Scientist: The target is a phytocyanin domain-containing protein from Apioideae, and the binder is a nanobody of 114 residues. Both chains are numbered straight through from their first residue.
Target sequence: MGQKVAITVPDTAPKQLATPAPVSSSGKDMSDDAVTTHIVGDEFGWSPSSGGASDYKAWASNRIFLVGDVLVFKFVNKLQDVALVPKSAYENCDTKKSAIAVYKTSPATVILNSAGYHYFTTTNPLMCDFGQQLVVNVRGR
Starting nanobody: QVQLVETGGGLVQPGGSLRLSCTASGFTISSKFMTWYRQAPGKQRELVAVIRPSGDKTNYTDSVRGRFTISRDNTKNMVYLQMNSLKPEDTAVYYCNVVGSDSWGQGTQVTVSS

Folding the sequences together gives this model.
């Protein structure tokens, strides 16, 4: 699959707070070529949390996500995973039948290859119910 | 040294009850999601129950829902599993763990037989 297509755009991020792009030598071209890597949850990583989905909502609220950007999910135990799911599966924690993609190896690297909302959770509904969920709104470049 | 010690297993007839205990040492459980897993011979470990740090919300796999109750005492650094209406299919070694950890204790054997 075309990881090269999604990742071959280097590295300069547009205006955002949480994951600033590497500083470019030219402002104009860097927004088209800039790819930001977002470490989901920063040092906390990808896990159920006491704040539930609100903790990941807060994490995402400080960032701008652009097509071509990369999400990196870090988790400690291979008993966890990341699932890209439709909105309905996200809301209902019906993740096993409806997952668009499942990433079982940490770090899980996910390329944001289209604009719009992308919904992430885990294939384990017990943990999805404890808010191991992230939604990002991806903008076009 | 991080350690989880499970106790309370035993032999019981179908319909009986057991209460499992898990003592954590070397870390505090108060900020951690805690779990019980079980492993029957020849099978993979399966998640049975999960409890969040505050102790007020729990979830269970379908096969035990309504029969098993996970609880915690953060001041004693302990987690419990009350198992009621036990069935032969509940026979397994039971393990507690922290969510996301691959460090396991010895477990405690539960055997349900007529």
């Amino acid at each position: 699959m075309g990881q090269k297509v999604a990742i071959t755009v280097p590295d300069t991020a547009p205006k955002q707070l949480a994951t600033p792009a590497p500083v470019s030598s030219s402002g104009k071209d860097m927004s088209d070529d800039a790819v930001t890597t977002h470490i989901v949850g920063d040092e906390f990583g990808w896990s159920p949390s006491s704040g539930g989905a609100s903790d990941y909502k807060a994490w995402a609220s400080n960032r701008i996500f652009l097509v071509g950007d990369v999400l990196v999910f870090k988790f400690v135990n291979k008993l966890q995973d990341v699932a890209l799911v439709p909105k309905s599966a996200y809301e209902n924690c019906d993740t096993k039948k409806s997952a668009i993609a499942v990433y079982k190896t940490s770090p899980a690297t996910v390329i944001l290859n289209s604009a719009g909302y992308h919904y992430f959770t885990t294939t384990n509904p017990l943990m999805c119910d404890f808010g191991q969920q992230l939604v990002v709104n991806v903008r076009g470049r | 040294q991080v350690q989880l010690v499970e106790t309370g297993g035993g032999l019981v007839q179908p319909g009986g009850s057991l209460r499992l205990s898990c003592t954590a040492s070397g870390f505090t459980i108060s900020s951690k999601f805690m779990t019980w897993y079980r492993q029957a011979p020849g099978k993979q470990r399966e998640l049975v129950a999960v409890i969040r740090p505050s102790g007020d919300k729990t979830n269970y796999t379908d096969s035990v829902r309504g029969r098993f109750t996970i609880s915690r005492d953060n001041t004693k650094n302990m987690v419990y599993l009350q198992m009621n209406s036990l069935k032969p299919e509940d026979t397994a070694v039971y393990y507690c763990n922290v969510v996301g950890s691959d460090s396991w204790g010895q477990g405690t054997q539960v055997t349900v037989s007529s």
Structures and binding outcomes alike are computed, not measured: each verdict rests on a score given to a modelled interface. The first parent is the starting design. Round one makes two edits, F33I in CDR1 and S101N in CDR3. Does the binder bind the target better with F33I/S101N?

Colleague: Yes, far better, by prediction, so both edits are carried forward. F33 packs against the target's P48, S49 and F130; I33 keeps those and adds S50. S101 gives up a backbone H-bond to the target's N77, and N101 only grazes L79. The pose shifts too, and the binder's K57 gains a salt bridge with the target's D129. Isoleucine may suit this greasy patch, but the edits came together, so neither can take the credit.

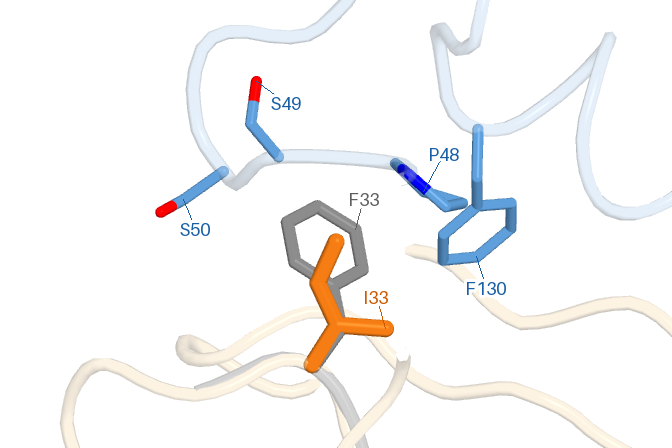
F33I, with the old side chain in gray, the new one in orange and the target's P48, S49, S50 and F130 in blue. The close-ups each come from a single predicted structure, whose polar contacts are dashed; only those that persist from model to model count as bonds in the text.

Scientist: Next is K32R, also in CDR1. Would you tell me whether this variant binds the target more tightly or more loosely than the parent?

Colleague: Neither; it is predicted to bind about as well, and the parent stays. Neither K32 nor R32 holds a steady contact with the target, though the pose moves a little. Both side chains are long and positively charged, so a small effect is unsurprising.

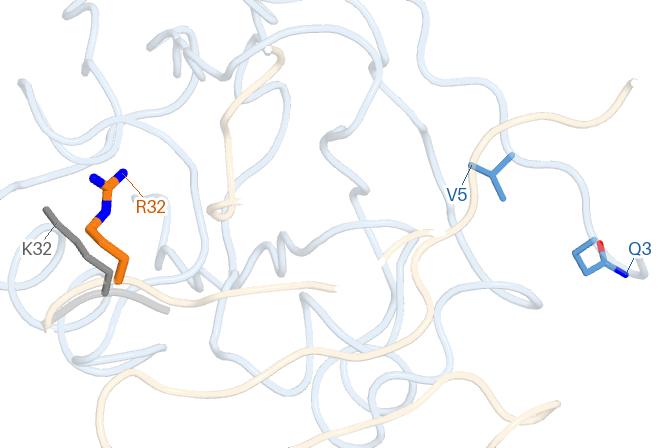
K32R, drawn with the target's Q3 and V5.

Scientist: I'm curious whether I33H, at the CDR1 position that has just changed, leaves the target bound more firmly than the parent does.

Colleague: No, far less firmly, according to the prediction. I33 lies against the target's P48, S49, S50 and F130. With H33 the model settles on no trustworthy pose, so there are no new contacts to read. A likely reason is that histidine puts a polar ring where isoleucine offers only hydrocarbon. I33 stays.

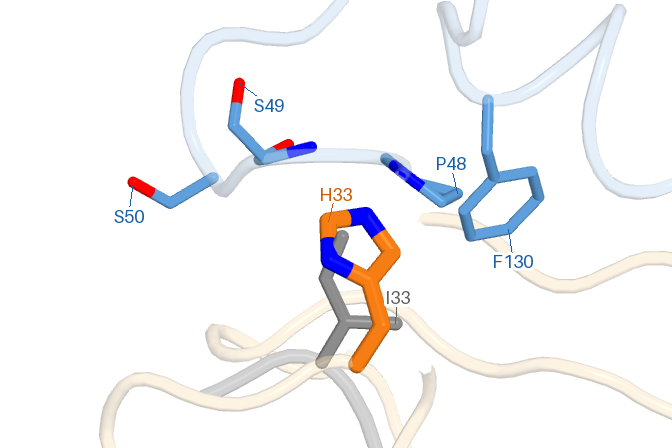
I33H, drawn with the target's P48, S49, S50 and F130.

Scientist: Now CDR2, with K57V. Does that variant bind the target less well than the parent?

Colleague: Yes, far less well, as modelled. K57 does three things in the parent: its side chain H-bonds to the backbone of the target's D129, forms a salt bridge with that same residue, and packs on F130. Valine has no charge and cannot H-bond through its side chain, which probably explains much of the loss. No reliable pose comes out for V57, and the lysine is kept.

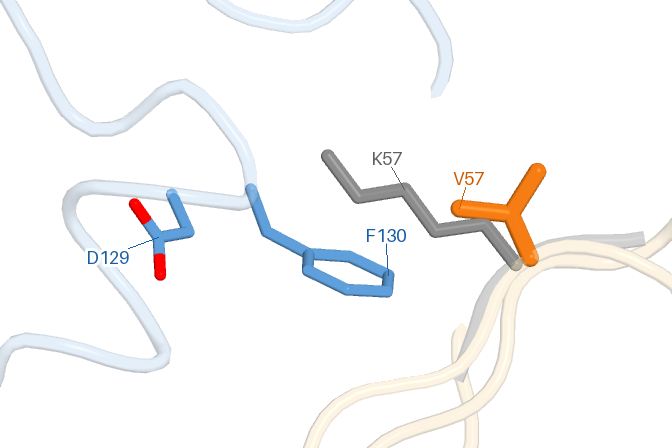
K57V, drawn with the target's D129 and F130.

Scientist: This round pairs S31T in CDR1 with K57R in CDR2. Does S31T/K57R raise, lower or preserve binding to the target?

Colleague: It lowers it, in the prediction, though less drastically than K57V does. R57 keeps the charge, the salt bridge with the target's D129 and the packing on F130, but loses the H-bond to D129's backbone. S31 only brushes the target's S50, and T31 has no steady contact. The missing H-bond may be the cost, but this pair can't prove it. Neither edit is kept.

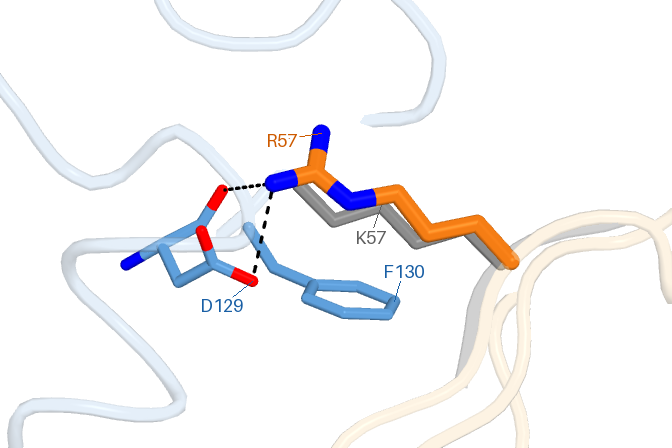
K57R, drawn with the target's D129 and F130.

Scientist: I51L is a swap between two greasy residues of the same size, in CDR2. Does the binder bind the target better with it?

Colleague: No, far worse, the model predicts. The contacts don't explain why: I51 merely grazes the target's F130, and L51 gives no dependable pose to compare. The two side chains differ in where they branch, so the shape of the loop may matter here, but that is a guess. I51 stays.

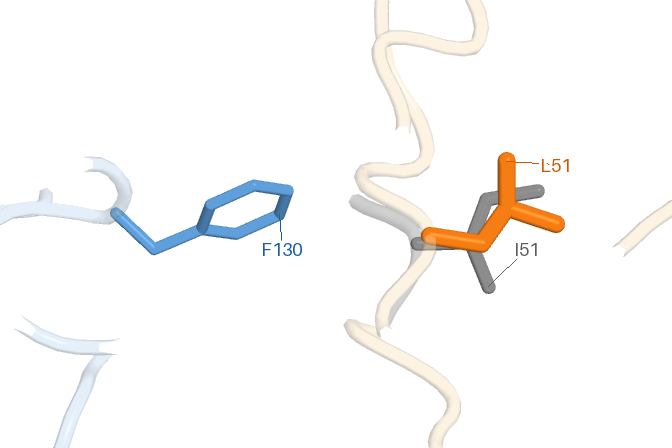
I51L, drawn with the target's F130.

Scientist: R52W is also in CDR2. Is this variant expected to hold the target more tightly or more loosely than the parent?

Colleague: Much more loosely, by prediction. R52 packs on the target's F130, and W52 packs on both F130 and S50, so the edited position itself gains contact. Elsewhere, the binder's V99 loses its packing on the target's M127. The large ring may be disturbing its surroundings. The parent is unchanged.

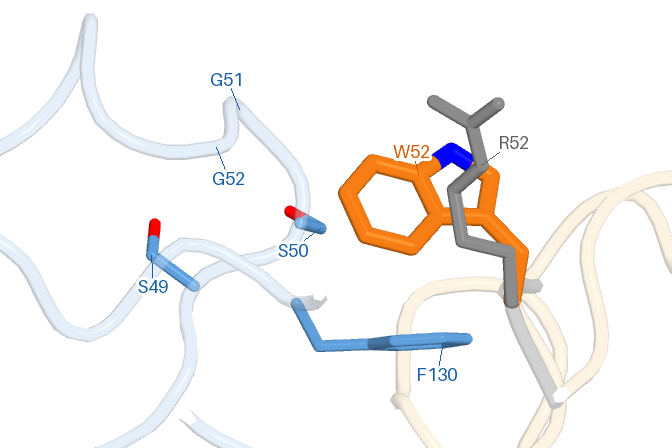
R52W, drawn with the target's S49, S50, G51, G52 and F130.

Scientist: In CDR3 there is V99F. I'd appreciate your insight: does it leave the target bound more firmly than the parent does?

Colleague: No, far less firmly, on the computed result. V99 sits against the target's P48 and M127. Phenylalanine is greasy as well, so polarity isn't the problem; its extra bulk probably is. No believable pose emerges for F99, and V99 remains.

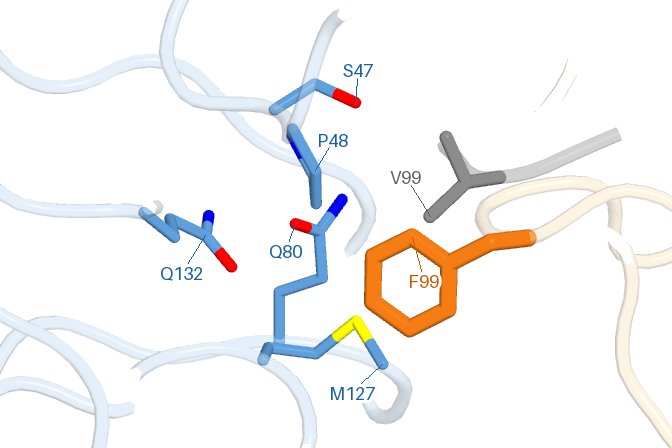
V99F, drawn with the target's S47, P48, Q80, M127 and Q132.

Scientist: Back to position 52, this time with R52N. Does this variant bind the target less well than the parent?

Colleague: No, it is predicted to bind better, and N52 joins the parent. The gain is not visible in its own contacts: R52 packs on the target's F130, while N52 scarcely reaches it. The pose shifts as well. Perhaps a shorter, uncharged side chain is easier to accommodate here, which would also fit the poor result with tryptophan.

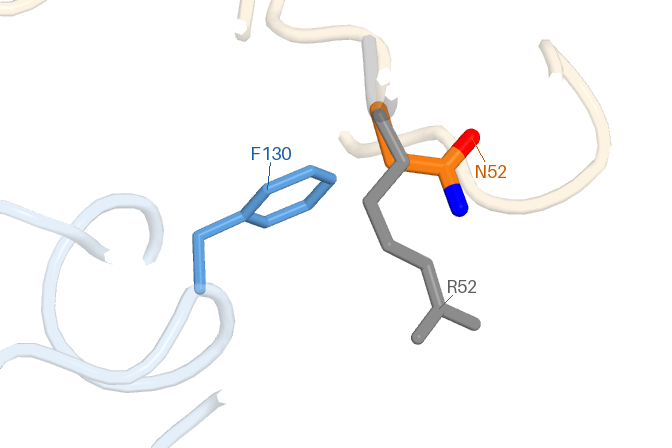
R52N, drawn with the target's F130.

Scientist: I33Y puts an aromatic residue back at position 33. Does it raise, lower or preserve binding to the target?

Colleague: It lowers it, by a large margin in the prediction. I33 packs on the target's P48, S49 and F130, and Y33 yields no pose worth trusting. Like histidine, tyrosine brings a polar group to a spot that isoleucine fills with hydrocarbon, which may be the trouble. I33 is kept.

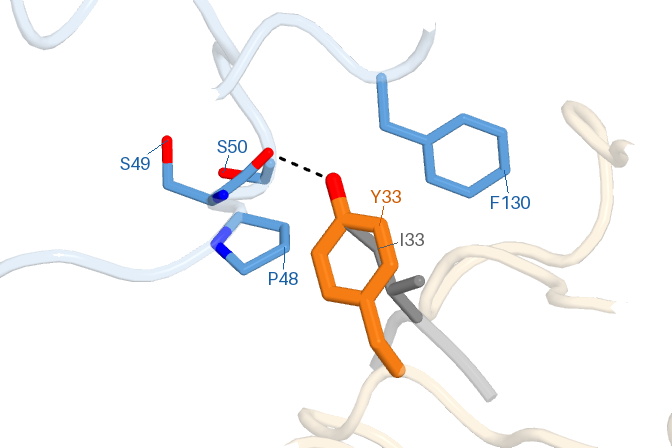
I33Y, drawn with the target's P48, S49, S50 and F130.

Scientist: N101M is in CDR3. Does the binder bind the target better with methionine there?

Colleague: No, about the same, as predicted. N101 only skims the target's L79, whereas M101 packs on P10. The binder's K32 also picks up packing on the target's V9 and T12 and an H-bond to the backbone of P10. Those extra contacts bring no predicted gain, and nothing in them says why. N101 stays.

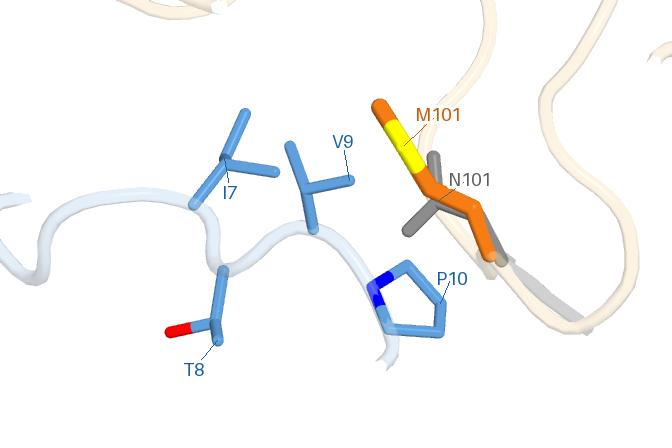
N101M, drawn with the target's I7, T8, V9 and P10.

Scientist: Another pair: I33V in CDR1 with N59H in CDR2. Would you tell me whether I33V/N59H binds the target more tightly or more loosely than the parent?

Colleague: Far more loosely, the prediction says. I33 packs on the target's P48, S49 and F130; N59 packs on L126 and H-bonds to D129. Neither replacement gets a reliable pose. Valine is greasy but smaller, and histidine may not replace asparagine's H-bond, so either edit could be to blame. Neither is carried forward.

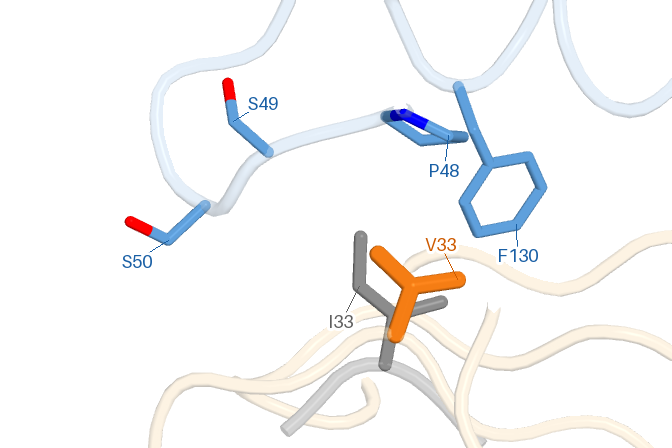
I33V, drawn with the target's P48, S49, S50 and F130.

Scientist: G100S gives CDR3 a side chain where it had none. I'm curious whether it leaves the target bound more firmly than the parent does.

Colleague: Yes, more firmly, by prediction, and S100 is carried forward. G100 lies only lightly against the target's S47, V76 and Q80. S100 H-bonds to S47 and Q80, which glycine has no side chain to do, and that is the likeliest source of the gain. The pose shifts, and the binder's Y37 loses its packing on the target's L79, apparently an affordable loss.

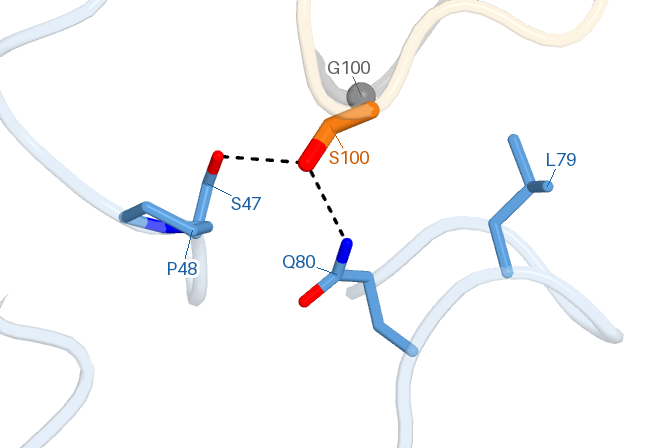
G100S, drawn with the target's S47, P48, L79 and Q80.

Scientist: Position 32 again, now K32Y. Does this variant bind the target less well than the parent?

Colleague: No, just as well, in the prediction. K32 barely meets the target's V9 and D11. Y32 packs on P14 and H-bonds to its backbone, and the binder's I33, Y37 and V98 each gain a contact as the pose shifts. The contacts don't show why all this adds nothing. K32 stays.

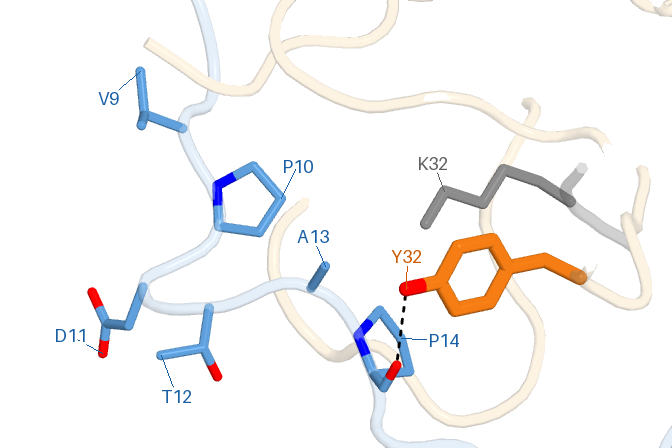
K32Y, drawn with the target's V9, P10, D11, T12, A13 and P14.

Scientist: V50S swaps a greasy CDR2 residue for a small polar one. Does it raise, lower or preserve binding to the target?

Colleague: It lowers it, and the predicted drop is large. V50 packs on the target's L126 and F130; S50 keeps only F130. The binder's L47 loses the target's M127, and K57 loses its salt bridge with D129. N52 gains packing on F130, but that doesn't make up for it. Serine probably offers too little greasy surface here. V50 remains.

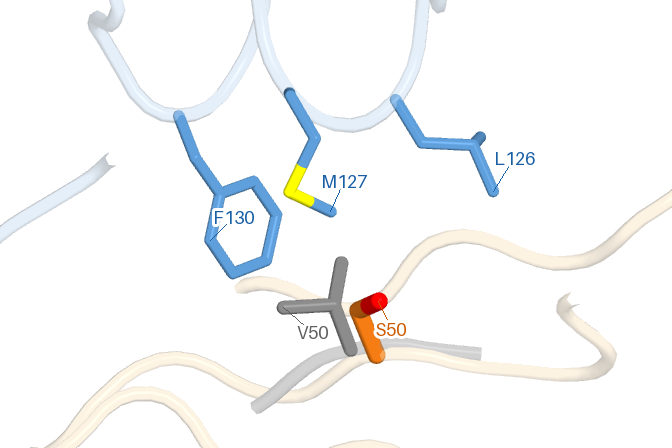
V50S, drawn with the target's L126, M127 and F130.

Scientist: S103D adds a negative charge in CDR3. Does the binder bind the target better with it?

Colleague: No, about the same, on the model's reckoning. S103 packs on the target's I7, and D103 packs on I7 and A6. The binder's D102 and Q106 also gain packing, on the target's L79 and Q3. A charge finds no obvious partner among these greasy neighbours, which may be why the extra contact earns nothing. S103 is kept.

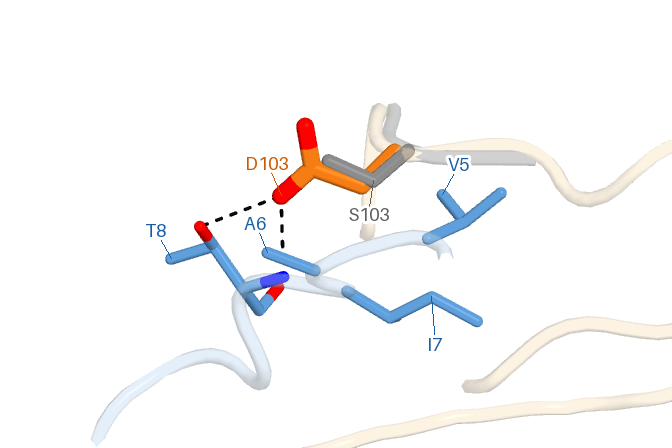
S103D, drawn with the target's V5, A6, I7 and T8.

Scientist: V99W tries the largest side chain at position 99. Is it expected to bind the target more tightly or more loosely than the parent?

Colleague: Far more loosely, as predicted. V99 packs on the target's P48 and M127. W99 holds P48 and adds S47, but loses M127, and the pose shifts. As with phenylalanine, sheer size is the probable fault. V99 stays.

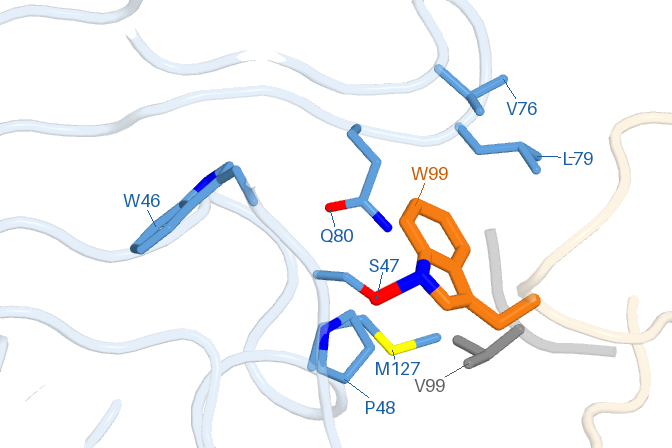
V99W, drawn with the target's W46, S47, P48, V76, L79, Q80 and M127.

Scientist: S31L puts a greasy residue in CDR1. Does it leave the target bound more firmly than the parent does?

Colleague: No, just as firmly, by prediction. Neither S31 nor L31 has a steady contact with the target, so the edit has little to act on. S31 stays.

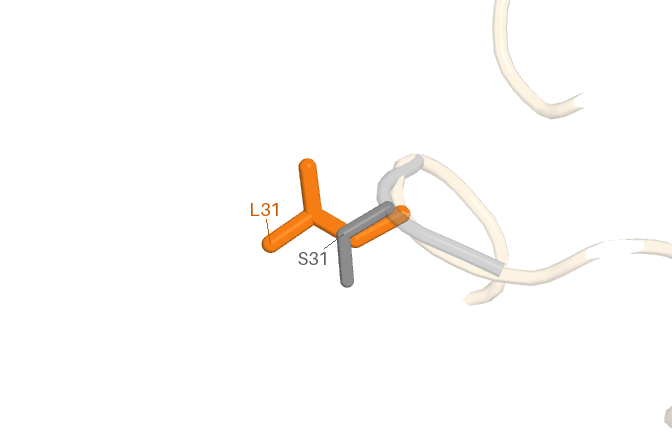
S31L, with no target residue close enough to be drawn.

Scientist: Which design comes out best, then?

Colleague: The parent that now carries F33I, S101N, R52N and G100S. It is predicted to bind far better than the starting design, and its modelled interface is a confident one.
Final design: QVQLVETGGGLVQPGGSLRLSCTASGFTISSKIMTWYRQAPGKQRELVAVINPSGDKTNYTDSVRGRFTISRDNTKNMVYLQMNSLKPEDTAVYYCNVVSNDSWGQGTQVTVSS

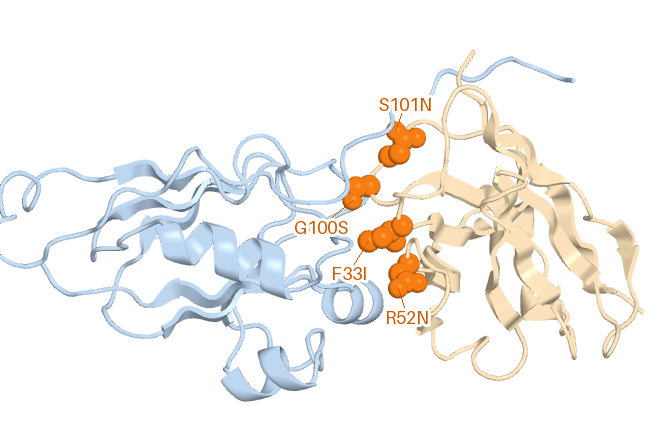
The whole final complex, with the target in pale blue, the binder in pale orange and the side chains that differ from the start as orange spheres.

Scientist: So what does this target want from a binder?

Colleague: The predictions favor compact, greasy side chains against its P48, L126, M127 and F130. On the binder, that means isoleucine at 33 and valine at 50 and 99. Avoid histidine or tyrosine at 33, serine at 50, and large aromatics at 99. Keep isoleucine at 51 too, though the reason is unclear.

Position 57 wants a positive charge facing the target's D129. Lysine is the safest choice: valine fares far worse, and arginine fares worse, though only tested alongside S31T. N59 also H-bonds to D129 and is worth keeping, but its one replacement came with I33V, so its own weight is unknown.

At 100, a small side chain that can H-bond to the target's S47 and Q80 is favored. At 52, short and polar beats long and charged, and tryptophan is to be avoided.

Positions 31, 32, 101 and 103 look forgiving in the single edits tried. Several of those edits add contacts without any predicted gain, so a longer contact list is not, by itself, a better binder.